Biochemist: The surface this antibody Fv covers is a patch of helix, strand and loop, rich in aromatic rings, prolines and small residues, on a putative membrane protein from Microvirga.

The target sequence is: MTDRSLRLGRISLAACLALLAASAQALGQSHPMTLRMACAQARALVATQGAIVLSTSPFTYDRYVGAYGYCALGEIATPAWVPTADVAECPVGYRCLGRNVPSRN

The starting heavy and light chains are: VH: EVQLVQSGAEVKKPGASVKVSCKASGYTFTDYEMHWVRQAPGQGLEWIGYIFPKKGKTTYRRKFQGRVTMTADTSTSTVYMELSSLRSEDTAVYYCARLLWFLGLDPDDYWGQGTLVTVSS VL: DVQVTQSPSSLSASVGDRVTITCRSSQSLRYSGGFNLLSWYLHKPGKAPQLLIYEGSNRASGVPDRFSGSGSGTDFTLTISSLQPEDFATYYCQQYYTPPITFGQGTKVEIK

Backbone model:
Amino acid sequence: MTDRSLRLGRISLAACLALLAASAQALGQSHPMTLRMACAQARALVATQGAIVLSTSPFTYDRYVGAYGYCALGEIATPAWVPTADVAECPVGYRCLGRNVPSRN
Amino acid sequence: EVQLVQSGAEVKKPGASVKVSCKASGYTFTDYEMHWVRQAPGQGLEWIGYIFPKKGKTTYRRKFQGRVTMTADTSTSTVYMELSSLRSEDTAVYYCARLLWFLGLDPDDYWGQGTLVTVSS
Amino acid sequence: DVQVTQSPSSLSASVGDRVTITCRSSQSLRYSGGFNLLSWYLHKPGKAPQLLIYEGSNRASGVPDRFSGSGSGTDFTLTISSLQPEDFATYYCQQYYTPPITFGQGTKVEIK
Repeated sequence: MTDRSLRLGRISLAACLALLAASAQALGQSHPMTLRMACAQARALVATQGAIVLSTSPFTYDRYVGAYGYCALGEIATPAWVPTADVAECPVGYRCLGRNVPSRN
Repeated sequence: EVQLVQSGAEVKKPGASVKVSCKASGYTFTDYEMHWVRQAPGQGLEWIGYIFPKKGKTTYRRKFQGRVTMTADTSTSTVYMELSSLRSEDTAVYYCARLLWFLGLDPDDYWGQGTLVTVSS
Repeated sequence: DVQVTQSPSSLSASVGDRVTITCRSSQSLRYSGGFNLLSWYLHKPGKAPQLLIYEGSNRASGVPDRFSGSGSGTDFTLTISSLQPEDFATYYCQQYYTPPITFGQGTKVEIK
């Protein structure tokens, strides 16, 4: 109970900020860029979207998921992190092994 | 407030099946996995599996593969766990739980009250 | 599969004692940024398990200061700094690094 209003507030704010940033980048860059976010923002983005493709550098990207169930049958959820503006190894969720486009994580 | 309310105790004979329900409230049901954990008398906690209602995805511990089926009804926010071909060693308290999810911004987990399933010979 | 093993299987202690329980994982549970995907639970007969510690060292909401978690990688410790009468219970470590989710065998703490 005590954390619910804070979590809703943080999630709602982060989701709004992420949507606005994605809209501003839509024409040439469809994936949110983790290096332009705080770790807290990146974590909230994956949590609110459930499954999302994130750019982790100008040349690398991967799909990150917030729950085991977002991985396809035959995939294994593996803890994953991304670099962010304030943290080099921000824990954002999981990658799904064996089905993803090859990338660092 | 998150609550998980389970169906009542069951007494079954060997070879039968049991279906335990877990009704969730106080959160977005489809956003979280629901796990099932049991404890047999004198034994430790044993994870059975999970269902992810949003995708219908299930994963079961290998020893239960083929005997357990988990389903979700999103219209009632209820998860079901069915265990078939019951044996006396399946006598246990069965819990549904929304386990701590390190990406959830909620640092708590939530457990149902438990359902005793007794398999008598 | 990831296995976690607790030690000791049981112990007896007096109110006020410092109690230490260890948990060892068959593989590293370390996540980036120093996080470890290991939790500790308290379980009393007739009650649902209660989360005490998550991420190796963080206390869950409402858990008293006397409970602390430490360790990293494969080796983890739950410490109760001053045992209270209500701390009589069985304690479990649990890994959530990857499915299948696994629990330790449990440590029964009995108060003399």

Structural biologist: Every structure and every effect of a mutation here is computed, not measured. Numbering runs sequentially along each chain, and I call binder residues heavy or light. Each design is compared with the parent sequence, the best one so far.

Biochemist: If we make heavy Gly26→Pro, do we lose predicted affinity?

Structural biologist: No, it is kept, and the parent sequence stands. Neither residue makes a lasting target contact from this spot in CDR-H1. Heavy Tyr50 and Lys55 pick up contacts with target Gly69 and Tyr70, respectively, without evident benefit.

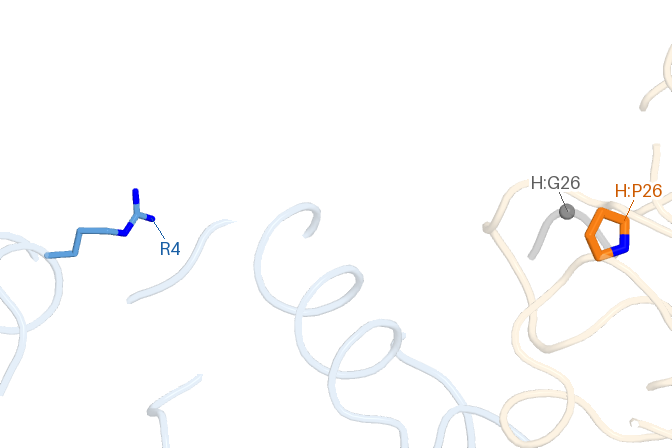
Heavy Gly26→Pro with target Arg4, showing the old residue in gray, the new one in orange and the target in blue. In every panel, a dashed line is a polar contact in that particular model; the description keeps to bonds found in a majority of the models.

Biochemist: For heavy Leu105→Tyr, which way does predicted binding move?

Structural biologist: Neither way, so leucine stays. In CDR-H3 it rests against target Ala44, while tyrosine finds no stable partner. That small hydrophobic contact seems dispensable.

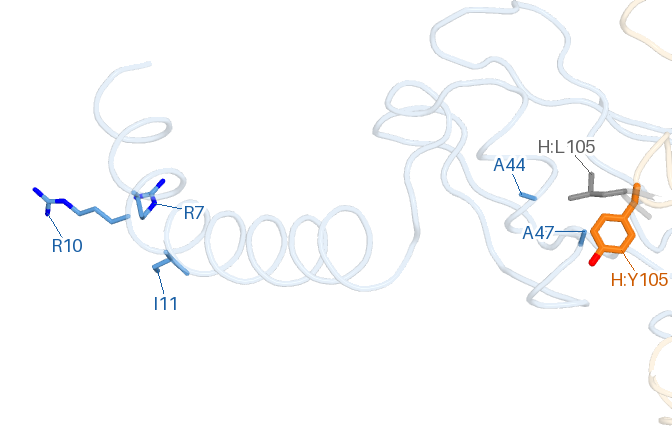
Heavy Leu105→Tyr with target Arg7, Arg10, Ile11, Ala44 and Ala47.

Biochemist: Does light Tyr31→Phe reduce the modelled affinity?

Structural biologist: No, it leaves it about as is, and we keep tyrosine. Either ring in CDR-L1 lies against target Pro79, Ala80, Trp81 and Pro91. Phenylalanine gives up hydrogen bonds to the target backbone at Ala80, Val92 and Gly93, and light Ser32 loses its bond to target Glu89. I infer that the ring's packing matters more than the hydroxyl.

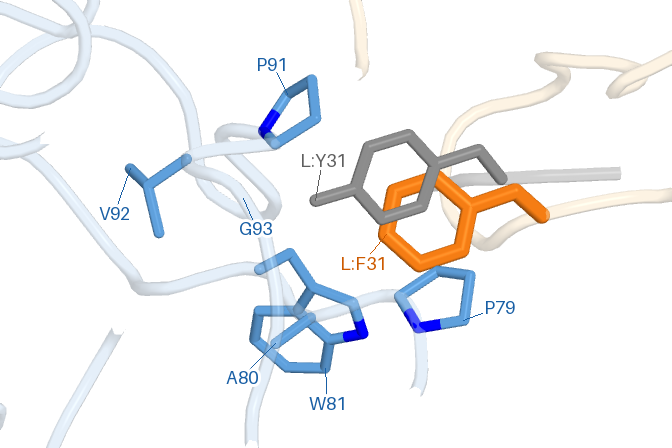
Light Tyr31→Phe with target Pro79, Ala80, Trp81, Pro91, Val92 and Gly93.

Biochemist: Is the antibody predicted to bind better with heavy Trp101→Ile?

Structural biologist: Yes, better, and this design becomes the parent sequence. The CDR-H3 tryptophan contacts target Gly66 and Ala67 and hydrogen-bonds to that glycine's backbone. Isoleucine instead meets target Tyr68, while its backbone bonds to target Tyr94. Heavy Tyr50 also gains contact with target Gly69, and heavy Phe102 loses target Gly93. The smaller hydrophobic side chain may let the loop settle against the two target tyrosines.

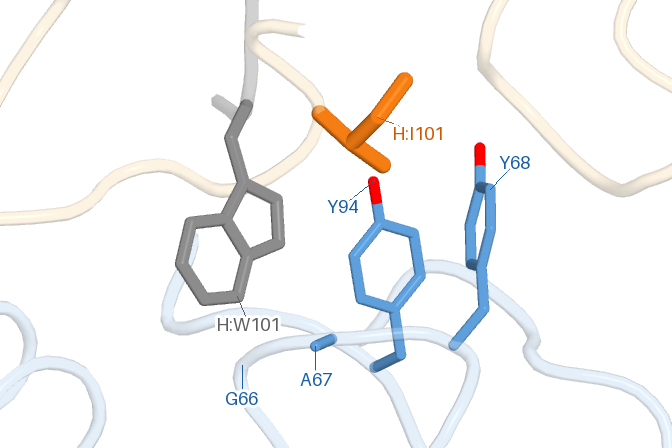
Heavy Trp101→Ile with target Gly66, Ala67, Tyr68 and Tyr94.

Biochemist: Rate heavy Lys54→Phe: helps, hurts or neutral?

Structural biologist: It hurts in the prediction, so lysine stays. This CDR-H2 lysine both lies against target Tyr70 and hydrogen-bonds to it, whereas phenylalanine only grazes it. Heavy Lys57 also loses its bond to target Cys71, and light Ser32 its contact with target Trp81. A rigid ring apparently cannot replace a flexible chain with a polar tip.

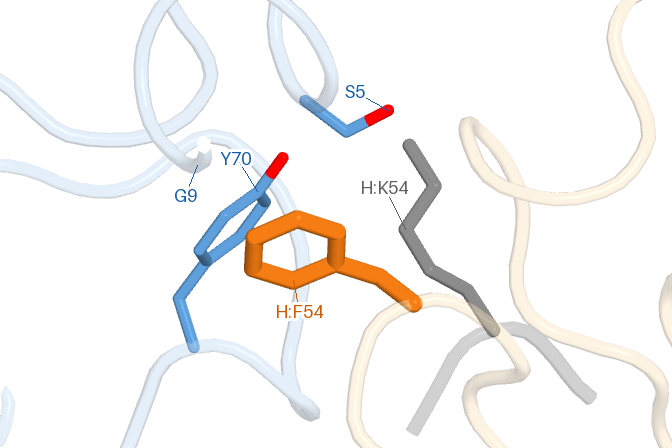
Heavy Lys54→Phe with target Ser5, Gly9 and Tyr70.

Biochemist: Tell me plainly whether heavy Glu33→Phe helps or harms predicted binding.

Structural biologist: It harms it badly, and we keep glutamate. From CDR-H1, glutamate sits against target Ala67 and Tyr68 and hydrogen-bonds to the target backbone at Tyr68 and Gly69. Phenylalanine's side chain cannot make those bonds, a plausible cause, though this design cannot be placed reliably on the target.

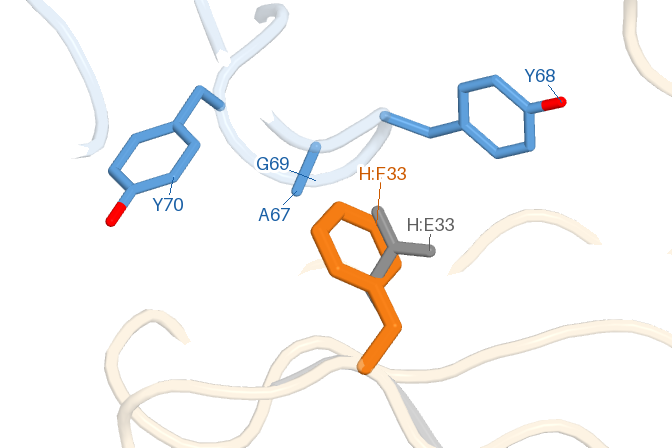
Heavy Glu33→Phe laid onto the parent's pose, with target Ala67, Tyr68, Gly69 and Tyr70.

Biochemist: If we make heavy Lys57→Phe, do we lose computed affinity?

Structural biologist: Yes, it falls, so the parent sequence stands. This CDR-H2 lysine touches target Gly69 and hydrogen-bonds to the backbone of target Cys71. Phenylalanine leans on target Cys71 and Ala72, and heavy Glu33 gains packing against target Gly69, but these contacts seem not to repay the lost bond.

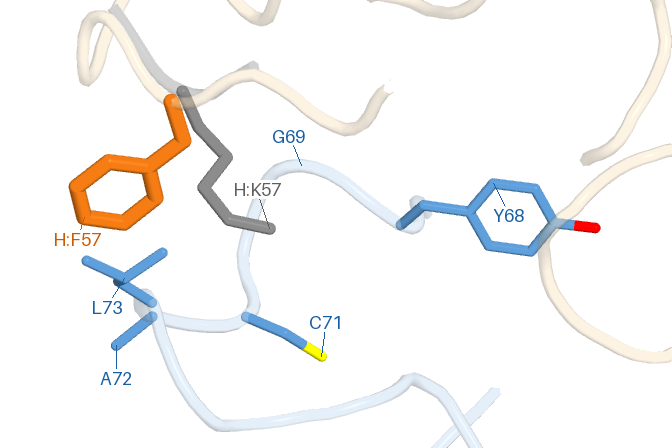
Heavy Lys57→Phe with target Tyr68, Gly69, Cys71, Ala72 and Leu73.

Biochemist: For heavy Glu33→Ala, what is the direction of any change?

Structural biologist: Steeply downward: predicted binding deteriorates, and glutamate stays. The model finds no trustworthy arrangement for this complex, so alanine's contacts are unknown. With a small replacement faring as poorly as a bulky one, crowding alone is an unlikely explanation. Both remove the carboxylate that bonds to the target backbone at Tyr68 and Gly69.

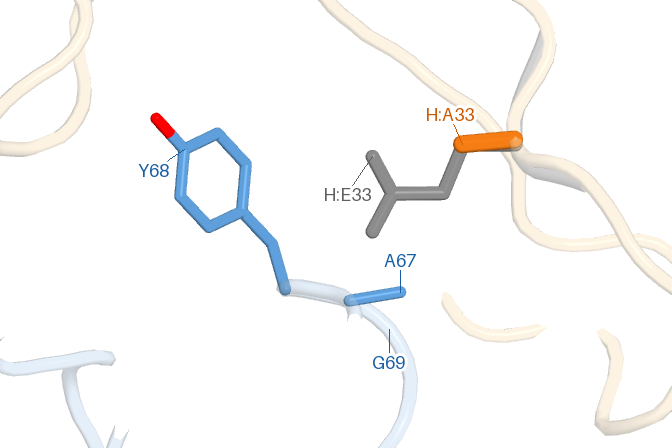
Heavy Glu33→Ala laid onto the parent's pose, with target Ala67, Tyr68 and Gly69.

Biochemist: Does light Pro99→Tyr reduce the expected affinity?

Structural biologist: Yes, greatly, so we keep proline. It nestles against target Tyr68 from CDR-L3, while the tyrosine design's position on the target is too uncertain to interpret. Proline may hold the loop in shape, or tyrosine may simply be too large here.

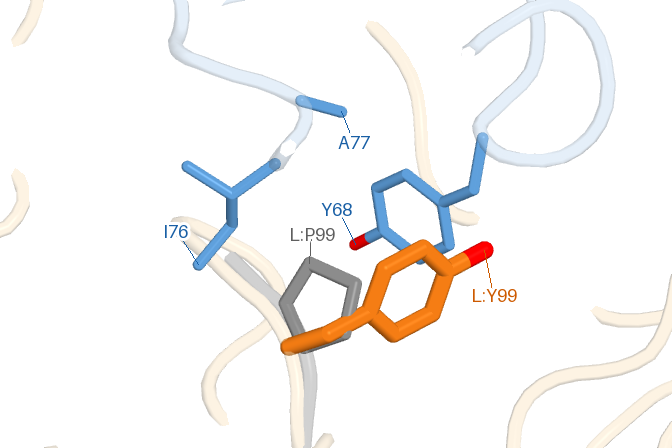
Light Pro99→Tyr laid onto the parent's pose, with target Tyr68, Ile76 and Ala77.

Biochemist: Is modelled binding better with heavy Phe52→Tyr?

Structural biologist: No, far worse, and phenylalanine stays. Both rings lie against target Gly69 and Tyr70 from CDR-H2, and tyrosine even adds a hydrogen bond to the latter. The contacts don't explain the drop. Burying a hydroxyl can cost more than its bond returns, but that is a guess.

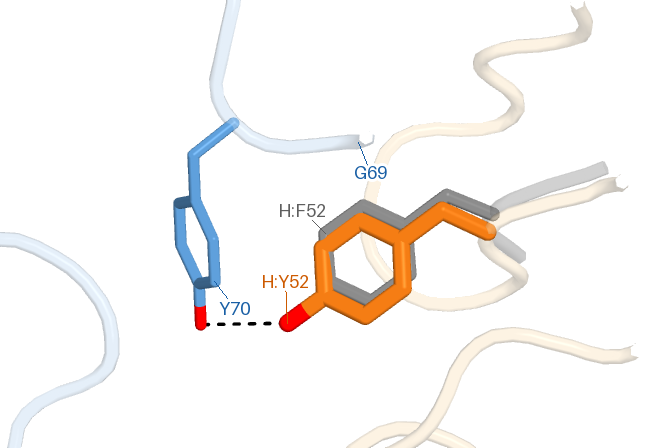
Heavy Phe52→Tyr with target Gly69 and Tyr70.

Biochemist: How does heavy Gly104→Tyr rate: helpful, harmful or neutral?

Structural biologist: Neutral in the model, so it isn't carried forward. This CDR-H3 glycine just brushes target Ala47, and tyrosine makes no persistent contact. Heavy Leu105 takes over from heavy Phe102 against that alanine, so the added ring seems only to shuffle the packing.

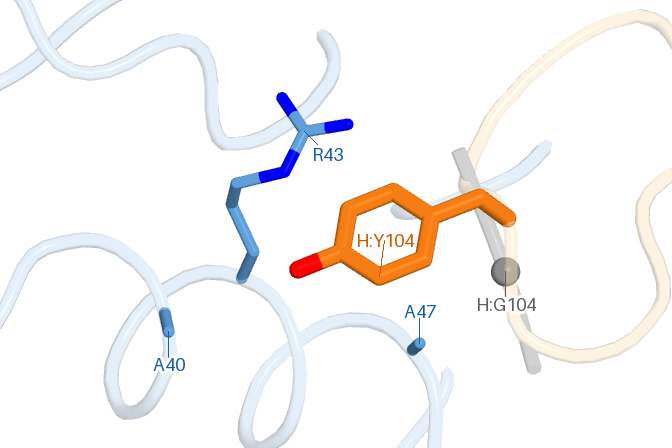
Heavy Gly104→Tyr with target Ala40, Arg43 and Ala47.

Biochemist: Plainly, does heavy Ile101→Leu help or harm predicted binding?

Structural biologist: Neither, really, and isoleucine stays. Leucine preserves the contact with target Tyr68 but loses the backbone bond to target Tyr94. Heavy Phe102 also leaves target Ala47, and light Thr98 loses its bond to target Ala77. Aliphatic packing against target Tyr68 may be the useful feature the two residues share.

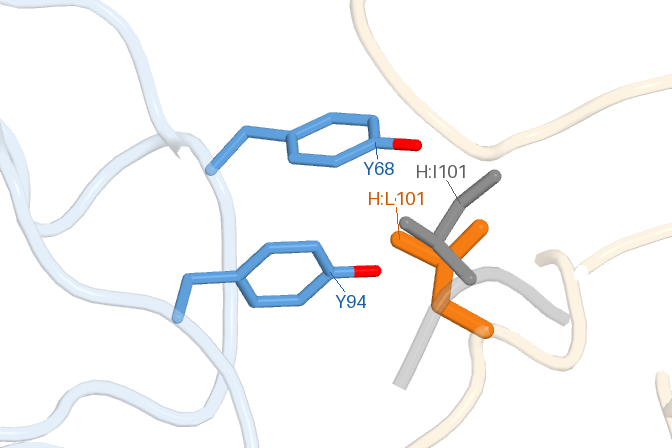
Heavy Ile101→Leu with target Tyr68 and Tyr94.

Biochemist: If we make light Ser32→Leu, do we lose predicted affinity?

Structural biologist: Yes, it falls, so we keep serine. Both residues contact target Trp81 and Glu89 from CDR-L1, but only serine bonds to that glutamate's backbone. New contacts from heavy Phe102 to target Gly93 and light Leu37 to target Tyr94 don't compensate. Since the same bond disappears harmlessly with light Tyr31→Phe, leucine's bulk or hydrophobicity may be part of the cost.

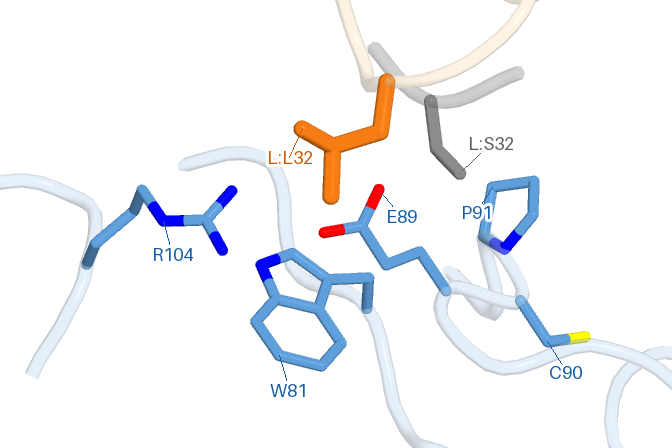
Light Ser32→Leu with target Trp81, Glu89, Cys90, Pro91 and Arg104.

Biochemist: For light Thr98→Met, which way does computed binding go?

Structural biologist: There is no clear shift, and threonine stays. Its hydrogen bond from CDR-L3 to the backbone of target Ala77 gives way to glancing contacts with target Tyr68, Ile76 and Ala77. Meanwhile heavy Ile101 gains packing against target Tyr94, and heavy Phe102 against target Val92 and Gly93. The changes may cancel, or the bond may matter little.

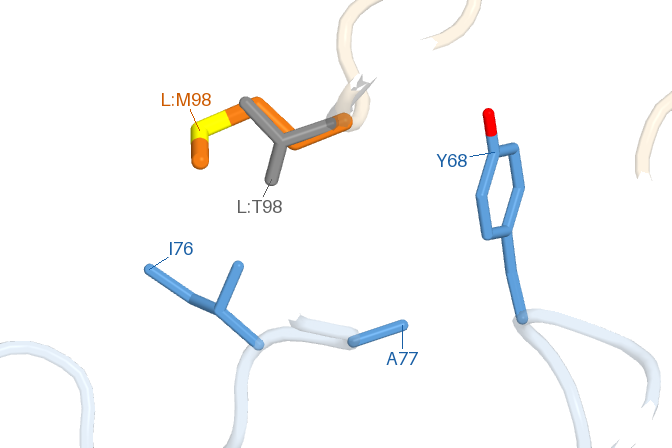
Light Thr98→Met with target Tyr68, Ile76 and Ala77.

Biochemist: Does heavy Lys54→Val reduce the modelled affinity?

Structural biologist: Yes, it does, so lysine remains. Valine retains neither the packing nor the hydrogen bond with target Tyr70. Taken with the phenylalanine design, this suggests the position needs reach and a hydrogen-bonding tip.

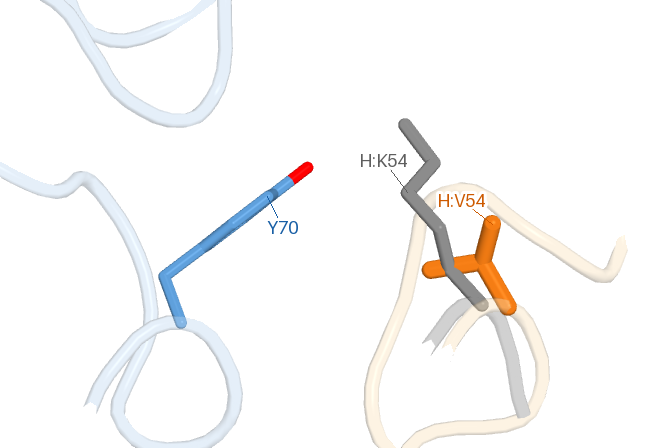
Heavy Lys54→Val with target Tyr70.

Biochemist: Is the antibody expected to bind better with light Tyr96→Ala?

Structural biologist: No, about the same, and the parent sequence stands. This CDR-L3 residue bonds to target Tyr68 through its own backbone. Alanine keeps that bond and adds another to target Tyr94, which probably explains why the ring is expendable.

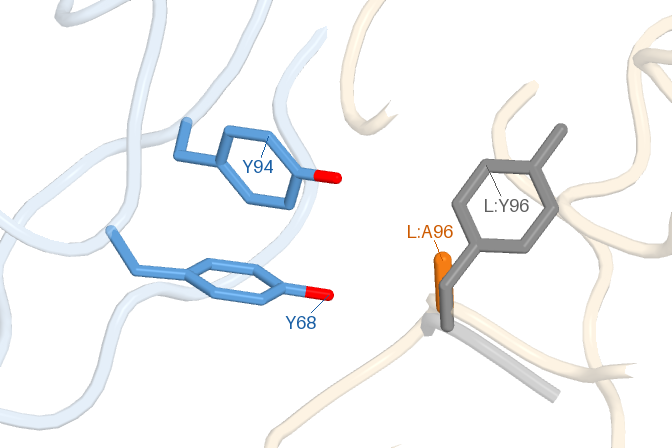
Light Tyr96→Ala with target Tyr68 and Tyr94.

Biochemist: Rate heavy Leu105→Ile: helps, hurts or neutral?

Structural biologist: Neutral, by prediction, so leucine stays. In this parent sequence it only skims target Ala47 and Thr48, and isoleucine has no consistent contact. There seems to be little for a change in branching to disturb.

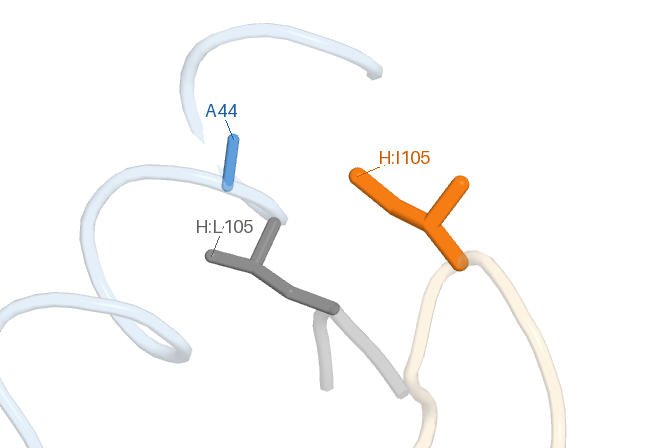
Heavy Leu105→Ile with target Ala44, the parent laid onto the new design's pose.

Biochemist: Tell me plainly whether heavy Leu103→Tyr helps or harms predicted binding.

Structural biologist: It helps greatly, and this design becomes the parent sequence. Leucine in CDR-H3 rests on target Pro91, whereas tyrosine bonds through its backbone to target Arg43. Heavy Phe102 gains packing against that arginine, and heavy Ile101 against target Ala67 and Tyr94, while light Thr98 loses its bond to target Ala77. The new ring has no clear contact of its own, so I suspect it helps by reseating the loop.

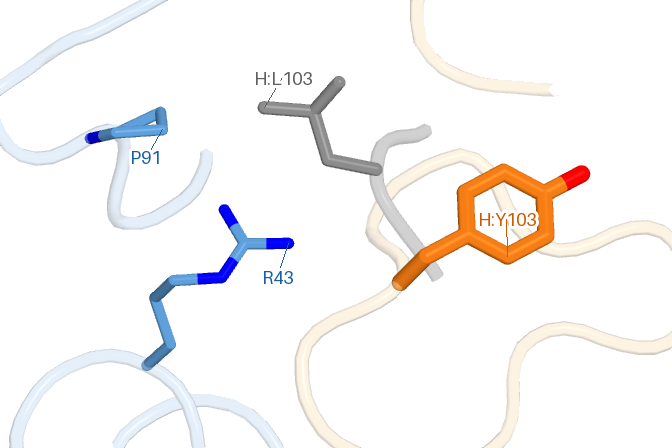
Heavy Leu103→Tyr with target Arg43 and Pro91.

Biochemist: Which design comes out best overall?

Structural biologist: Heavy Trp101→Ile/Leu103→Tyr. It is predicted to bind far better than the starting design, and its interface is modelled with confidence.

Its sequence is: VH: EVQLVQSGAEVKKPGASVKVSCKASGYTFTDYEMHWVRQAPGQGLEWIGYIFPKKGKTTYRRKFQGRVTMTADTSTSTVYMELSSLRSEDTAVYYCARLLIFYGLDPDDYWGQGTLVTVSS VL: DVQVTQSPSSLSASVGDRVTITCRSSQSLRYSGGFNLLSWYLHKPGKAPQLLIYEGSNRASGVPDRFSGSGSGTDFTLTISSLQPEDFATYYCQQYYTPPITFGQGTKVEIK

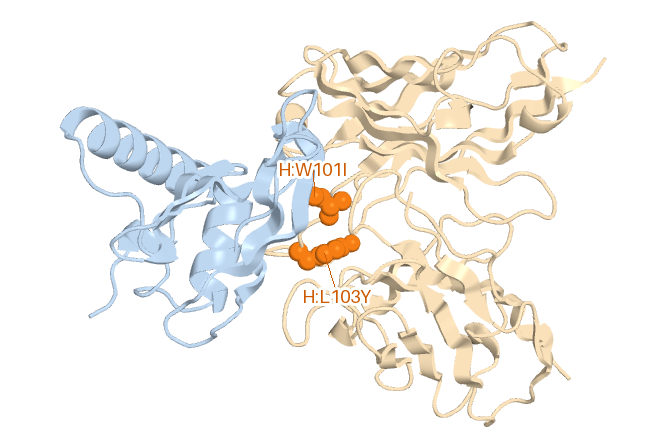
The whole final complex, with the target pale blue, the binder pale orange and the side chains of heavy Trp101→Ile/Leu103→Tyr as orange spheres.

Biochemist: So what does this target want from a binder?

Structural biologist: The predictions favor a precise fit around the target stretch from Ala67 to Cys71. That means a carboxylate at heavy 33 to bond with the target backbone, long hydrogen-bond donors at heavy 54 and 57, phenylalanine at heavy 52, and proline at light 99 against target Tyr68.

In CDR-H3 they favor isoleucine or leucine at heavy 101 and tyrosine at heavy 103. In the best design, heavy Phe102 lies against the target helix at Arg43, Val46 and Ala47. Salt bridges also join light Glu55 to target Arg43 and light Arg30 to target Glu89, though no mutation tests these three binder residues directly. Near target Trp81 and Pro91, either tyrosine or phenylalanine serves at light 31, with a small polar residue preferred at light 32.

Heavy 26, 104 and 105 and light 96 and 98 tolerate the mutations tried but gain nothing. The predictions argue against hydrophobic replacements at heavy 33, 54 and 57 or light 32, and against tyrosine at heavy 52 or light 99.